The target was a UPF0033 domain-containing protein from unclassified Bacteroidota.

Target sequence, possibly one domain of the protein: MKLITANEVLNLKGVPCPQNSAKALLKLASMDFNEILEIIIDDGEPKENVPSSIESDENYKVITLKKYEDNSWHLLVKVIQ

Starting nanobody, numbered sequentially along the chain: QVQLQESGGGLVQAGGSLRLSCAASGYTSGIDVTGWYRQAPGKEREFVAAISSSGSTRYADSVKGRFTISRDNAKNTVYLQMNSLKPEDTAVYYCAALDASRDGPFYWGQGTQVTVSS

All structures and effects here were computed, with a prediction rather than an assay deciding each outcome.

The first variant, with arginine in place of both Thr34 and Tyr59 and alanine in place of Phe106, showed a large loss in predicted affinity. In the binder's CDR3, Phe106 had rested on the target's helical Ala22, Lys23 and Leu26, while the other two positions only grazed the target. The variant could not be placed reliably. Losing the ring was a plausible cause, though the arginines could also have contributed. The starting design remained the template.

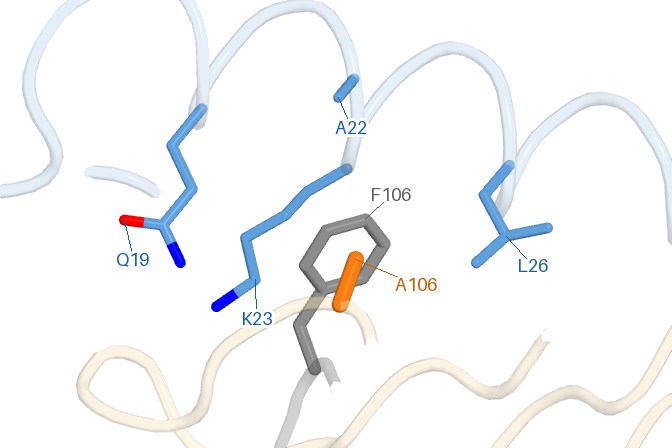
Alanine (orange) in place of Phe106 (gray), with target Ala22, Lys23 and Leu26 (blue). Dashes in these pictures mark polar contacts in a single prediction; the discussion ignores those that don't recur across predictions.

For aspartate in place of Gly104, predicted affinity was improved. The glycine had offered only a backbone hydrogen bond to target Lys23. Aspartate kept it, packed against target Leu10 and formed a salt bridge with target Lys27. These additions probably outweighed the contacts lost between binder Arg58 and target Ala29 and between binder Arg102 and target Val9. This variant became the template.

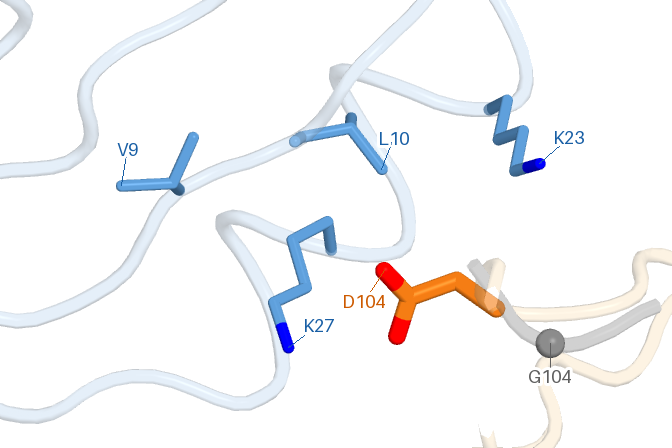
Aspartate in place of Gly104, with target Val9, Leu10, Lys23 and Lys27.

With alanine in place of Val33, asparagine in place of Ser56 and proline in place of Arg102, modelled affinity rose. Alanine sat on target Leu26 and Ser30 as valine had, position 56 still only brushed target Asp32, and position 102 had no lasting contact either way. Elsewhere, binder Arg58 gained packing on target Asn59 and a hydrogen bond to target Tyr60, and binder Asp104 settled against target Lys27. No single substitution could be credited, and all three were carried forward.

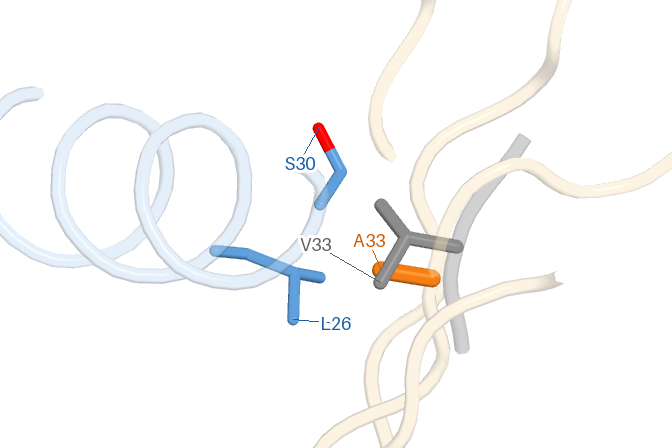
Alanine in place of Val33, with target Leu26 and Ser30.

The variant with lysine in place of the binder's Asp32 showed essentially no change in predicted affinity. This CDR1 residue went from grazing target Ser30 to packing on it, but brought a positive charge near target Lys27. The packing and repulsion may have offset each other. The template kept its aspartate.

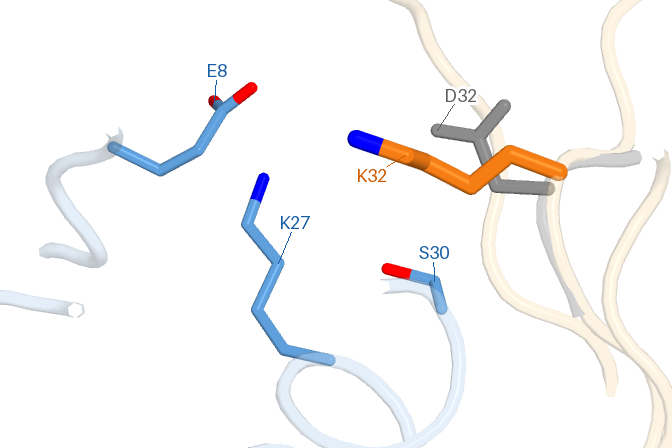
Lysine in place of binder Asp32, with target Glu8, Lys27 and Ser30.

For asparagine in place of Ser101, computed affinity was severely compromised. Neither residue held a contact with the target, yet binder Asp104 lost its salt bridge to target Lys27 and its packing on that lysine and Leu10. Serine may have supported the CDR3 shape that presented Asp104, and it was retained.

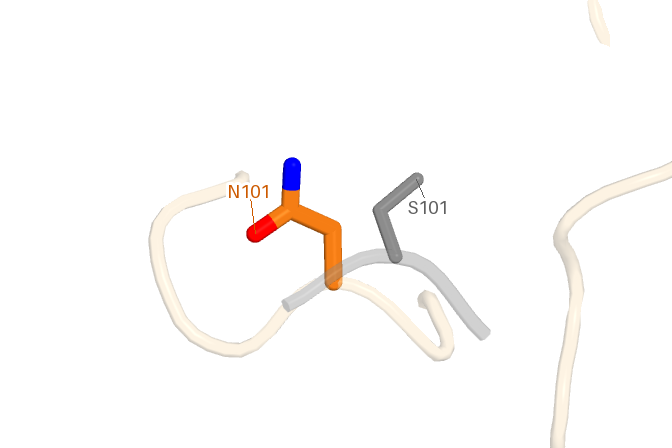
Asparagine in place of Ser101, with no target residue near enough to draw.

With valine in place of Ser29 and lysine in place of both Asp32 and Arg58, the binder's expected affinity fell sharply, and no dependable complex emerged. Arg58, in CDR2, had lain against target Ala29 and Asn59 and bonded to Tyr60, an arrangement lysine might not reproduce without the flat guanidinium group. Lys32 alone had been tolerated, but Val29 could not be excluded as a cause, although Ser29 had made no steady contact. The template stood.

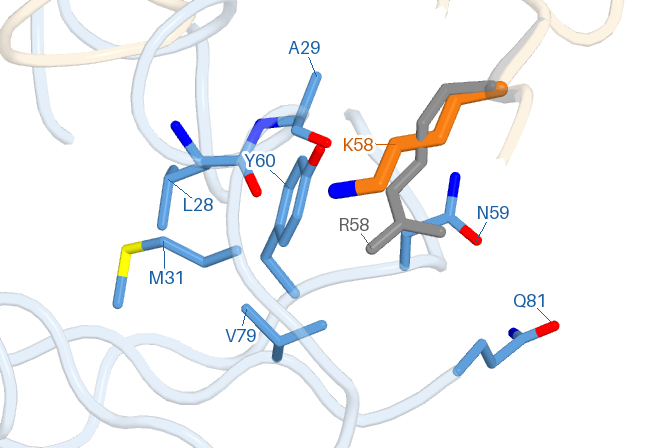
Lysine in place of Arg58, overlaid on the template's pose, with target Ala29, Met31, Asn59 and Tyr60.

The variant with isoleucine in place of both Leu98 and Asp104 and serine in place of Asp103 showed a loss in predicted affinity. Leu98 had spanned target Lys23, Leu26 and Lys27, whereas isoleucine, branching nearer the backbone, missed Lys23. Ile104 packed on that lysine and kept the backbone bond, but gave up target Leu10 and Lys27. Position 103 stayed marginal. Reduced coverage of this patch was a likely explanation, and the variant was dropped.

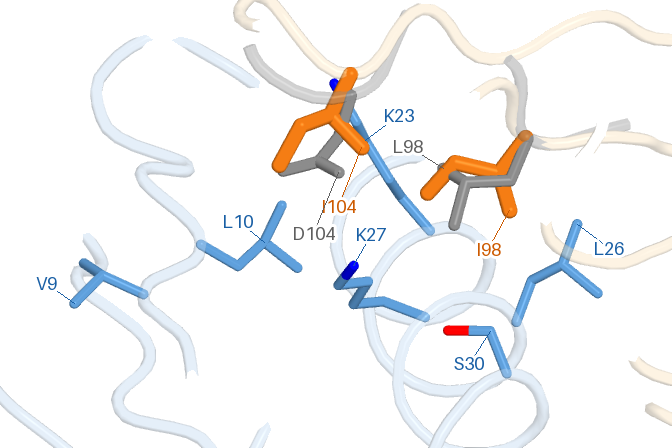
Isoleucine in place of Asp104 and Leu98, with target Leu10, Lys23, Leu26 and Lys27.

For lysine in place of binder Asp32, arginine in place of Ser53 and tyrosine in place of Asp104, predicted affinity was improved. Tyrosine gave up the salt bridge but kept the packing on target Leu10 and Lys27 and the backbone bond to Lys23, and it reached target Glu8 with a hydrogen bond. Binder Asp103 gained a backbone bond to the same Lys23, while binder Arg58 lost its bond to target Tyr60. Since Lys32 alone had been neutral and Arg53 made no lasting contact, tyrosine was the likeliest contributor, though it was never tested alone. All three entered the template.

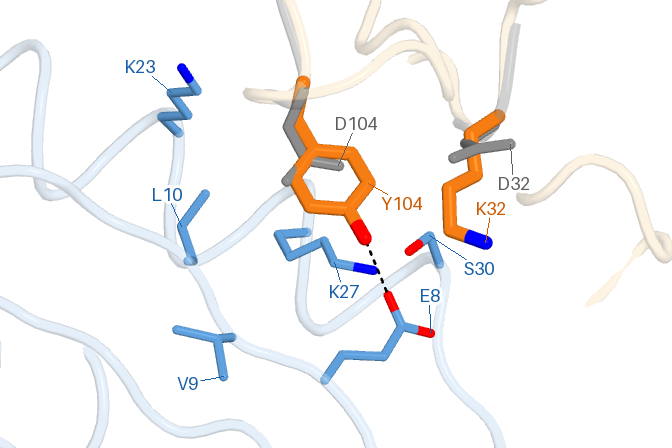
Tyrosine in place of Asp104 and lysine in place of binder Asp32, with target Glu8, Leu10, Lys23, Lys27 and Ser30.

With glutamine in place of Lys32 and aspartate in place of both Gly35 and Asn56, modelled affinity fell steeply. In the template, Gly35 lay at the edge of target Leu26, and Asn56 now formed a hydrogen bond to target Asp32. Carboxylates beside a hydrophobic residue and an acidic one could both have been unfavorable, but there was no trustworthy pose to confirm this. None was kept.

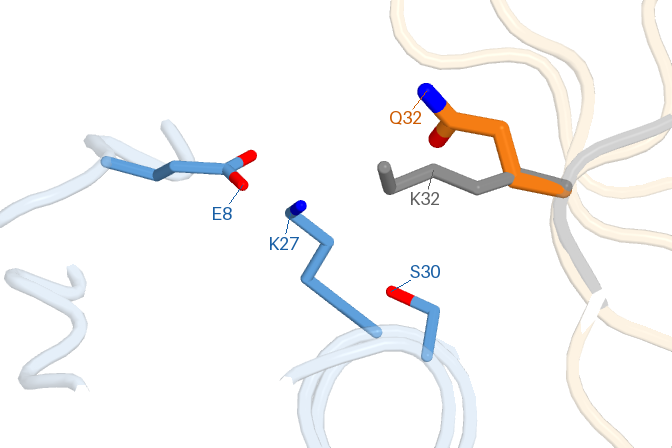
Glutamine in place of Lys32, overlaid on the template's pose, with target Glu8, Lys27 and Ser30.

The variant with glutamine in place of Asn56, serine in place of Arg58 and glutamate in place of Asp103 showed a large loss in computed affinity. Its placement was uncertain. Serine was probably too short to replace arginine against target Ala29, Asn59 and the Met31 backbone, and the other substitutions lengthened residues that had bonded to target Asp32 and Lys23. The template was unchanged.

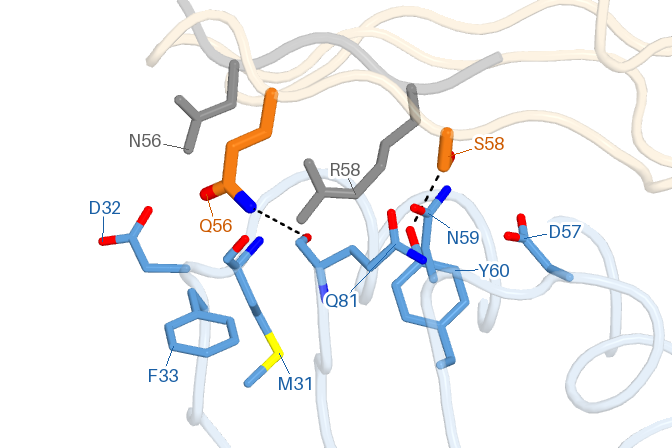
Serine in place of Arg58 and glutamine in place of Asn56, with target Met31, Asp32, Asn59 and Tyr60.

For proline in place of Ala96, threonine in place of Ala97 and asparagine in place of Asp103, expected affinity was badly compromised. Both alanines had only skimmed target Leu26, and Asp103 had bonded through its backbone, so the old contacts explained little, and no new ones could be assigned. Proline at the base of CDR3 might have distorted the loop. The variant was set aside.

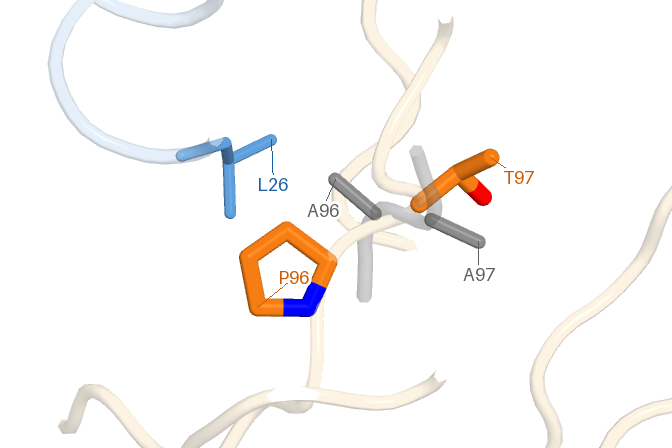
Proline in place of Ala96 and threonine in place of Ala97, with target Leu26.

With glycine in place of Ser52, arginine in place of Leu98 and valine in place of Phe106, predicted affinity fell far below the template's, leaving no reliable pose. Glycine removed a side chain that had rested on target Ser30, arginine put positive charge where leucine had met target Lys23 and Lys27, and valine offered the helix less surface than phenylalanine. Any of these could have mattered, and none was adopted.

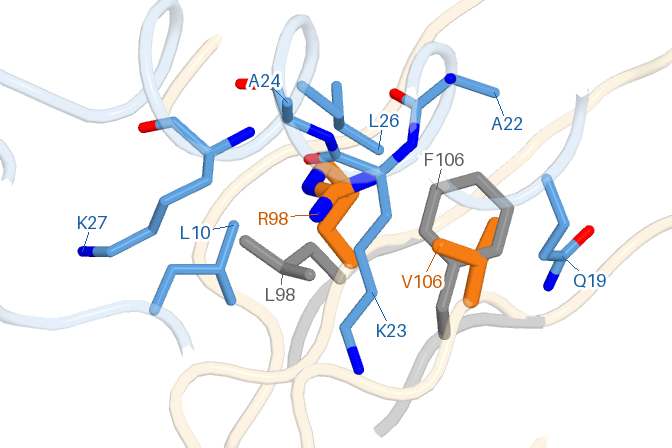
Arginine in place of Leu98 and valine in place of Phe106, overlaid on the template's pose, with target Ala22, Lys23, Leu26 and Lys27.

The variant with valine in place of Ala33, glycine in place of Ala100 and leucine in place of Phe106 showed a large loss in modelled affinity. Leucine held target Lys23 but lost Ala22 and Leu26, suggesting that the ring's breadth mattered. Val33 kept alanine's contacts, although binder Ser52 came away from target Ser30. Gly100 made no steady contact but may have loosened CDR3. The template was retained.

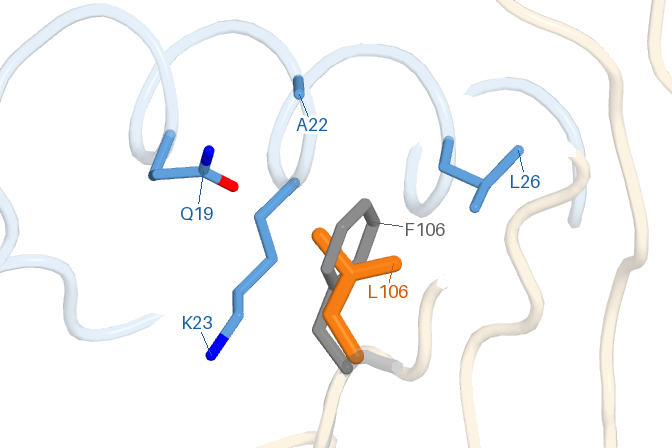
Leucine in place of Phe106, with target Gln19, Ala22, Lys23 and Leu26.

For glutamate in place of Lys32 and arginine in place of both Ser54 and Asn56, predicted affinity was about unaltered. Glu32 turned the like-charge pairing with target Lys27 into a salt bridge and bonded to target Ser30, but approached the target's acidic Glu8. Both arginines merely brushed target Asp32, and the hydrogen bond from Asn56 was gone. Gains and losses seemed to balance, and the template stayed.

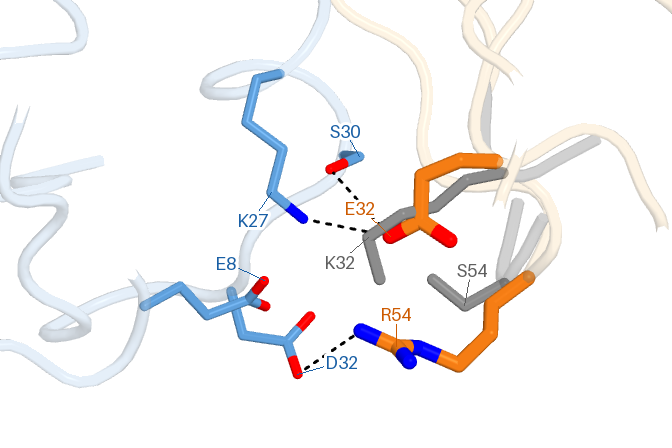
Glutamate in place of Lys32 and arginine in place of Ser54, with target Glu8, Lys27, Ser30 and Asp32.

With glutamate in place of Lys32, valine in place of Ala33 and leucine in place of Phe106, computed affinity fell. Glu32 again paired with target Lys27, and Val33 preserved the packing on target Leu26 and Ser30. Leu106 again missed target Ala22 and Leu26, a loss the salt bridge apparently could not repay. The variant was not kept.

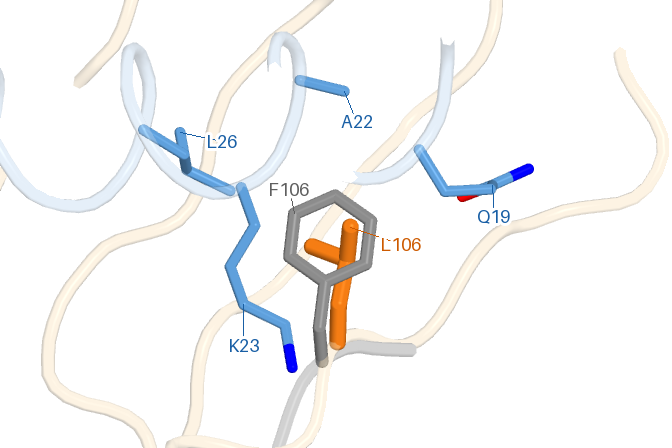
Leucine in place of Phe106, beside target Ala22, Lys23 and Leu26.

The variant with leucine in place of both Lys32 and Ala96 and isoleucine in place of Tyr104 showed a large loss in expected affinity. Leu96 gained packing on target Leu26, but Leu32 only grazed target Ser30. Ile104 lost target Glu8, Leu10 and Lys27, and the backbone bonds from binder positions 103 and 104 to target Lys23 disappeared. Release of this stretch of CDR3 probably outweighed the new packing, and the template stood.

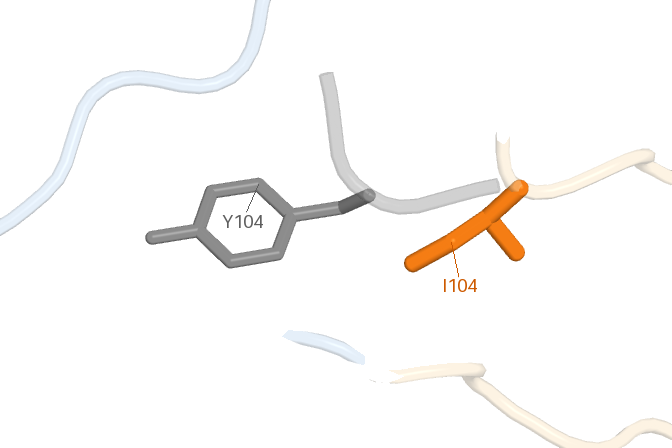
Isoleucine in place of Tyr104, with the template overlaid on the variant's pose and no target residue near enough to draw.

For leucine in place of Arg58, phenylalanine in place of Leu98 and aspartate in place of Tyr104, predicted affinity was severely compromised, with no convincing placement. Aspartate had served at position 104 in earlier templates, so suspicion fell more on the others. Leucine lacked arginine's hydrogen-bonding side chain, and phenylalanine may have crowded the target helix.

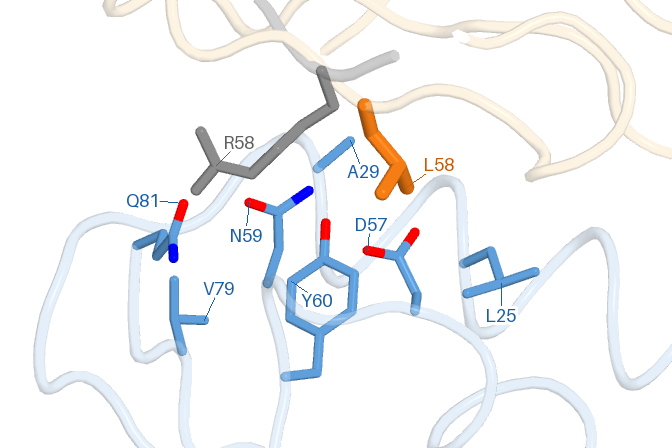
Leucine in place of Arg58, with target Ala29, Asn59 and Tyr60.

The best design was the eighth variant, predicted to bind far better than the start, with a confidently modelled interface. It carried Lys32, Ala33, Arg53, Asn56, Pro102 and Tyr104.

Final sequence: QVQLQESGGGLVQAGGSLRLSCAASGYTSGIKATGWYRQAPGKEREFVAAISRSGNTRYADSVKGRFTISRDNAKNTVYLQMNSLKPEDTAVYYCAALDASPDYPFYWGQGTQVTVSS

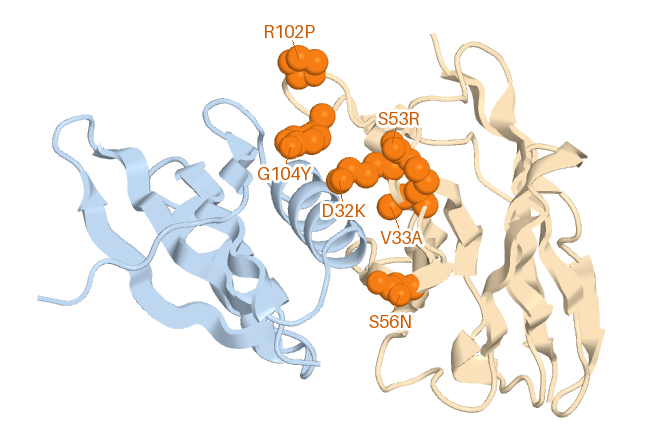
The final complex, with the target pale blue, the binder pale orange and side chains that differ from the start as orange spheres.

Overall, the predictions favored a binder that covered the target's helical face from Ala22 to Ser30 with mostly nonpolar side chains: leucine at 98, phenylalanine at 106 and a small residue at 33, with framework Tyr37 and Trp108 against target Ala22. Binder position 104 did best when it reached target Leu10 and Lys27, added a polar interaction and kept its backbone bond to Lys23, as aspartate did and as tyrosine did in the best design. In CDR2, the predictions favored arginine at 58 against target Ala29, Met31 and Asn59, with asparagine at 56 facing target Asp32. Binder position 32 tolerated either charge.

They disfavored smaller side chains at 106, isoleucine at 104 and replacement of Leu98 or Arg58, although all of that evidence came from combined substitutions. Asparagine in place of Ser101 was heavily disfavored on its own, suggesting that even a CDR3 residue that did not touch the target could be needed to position those that did.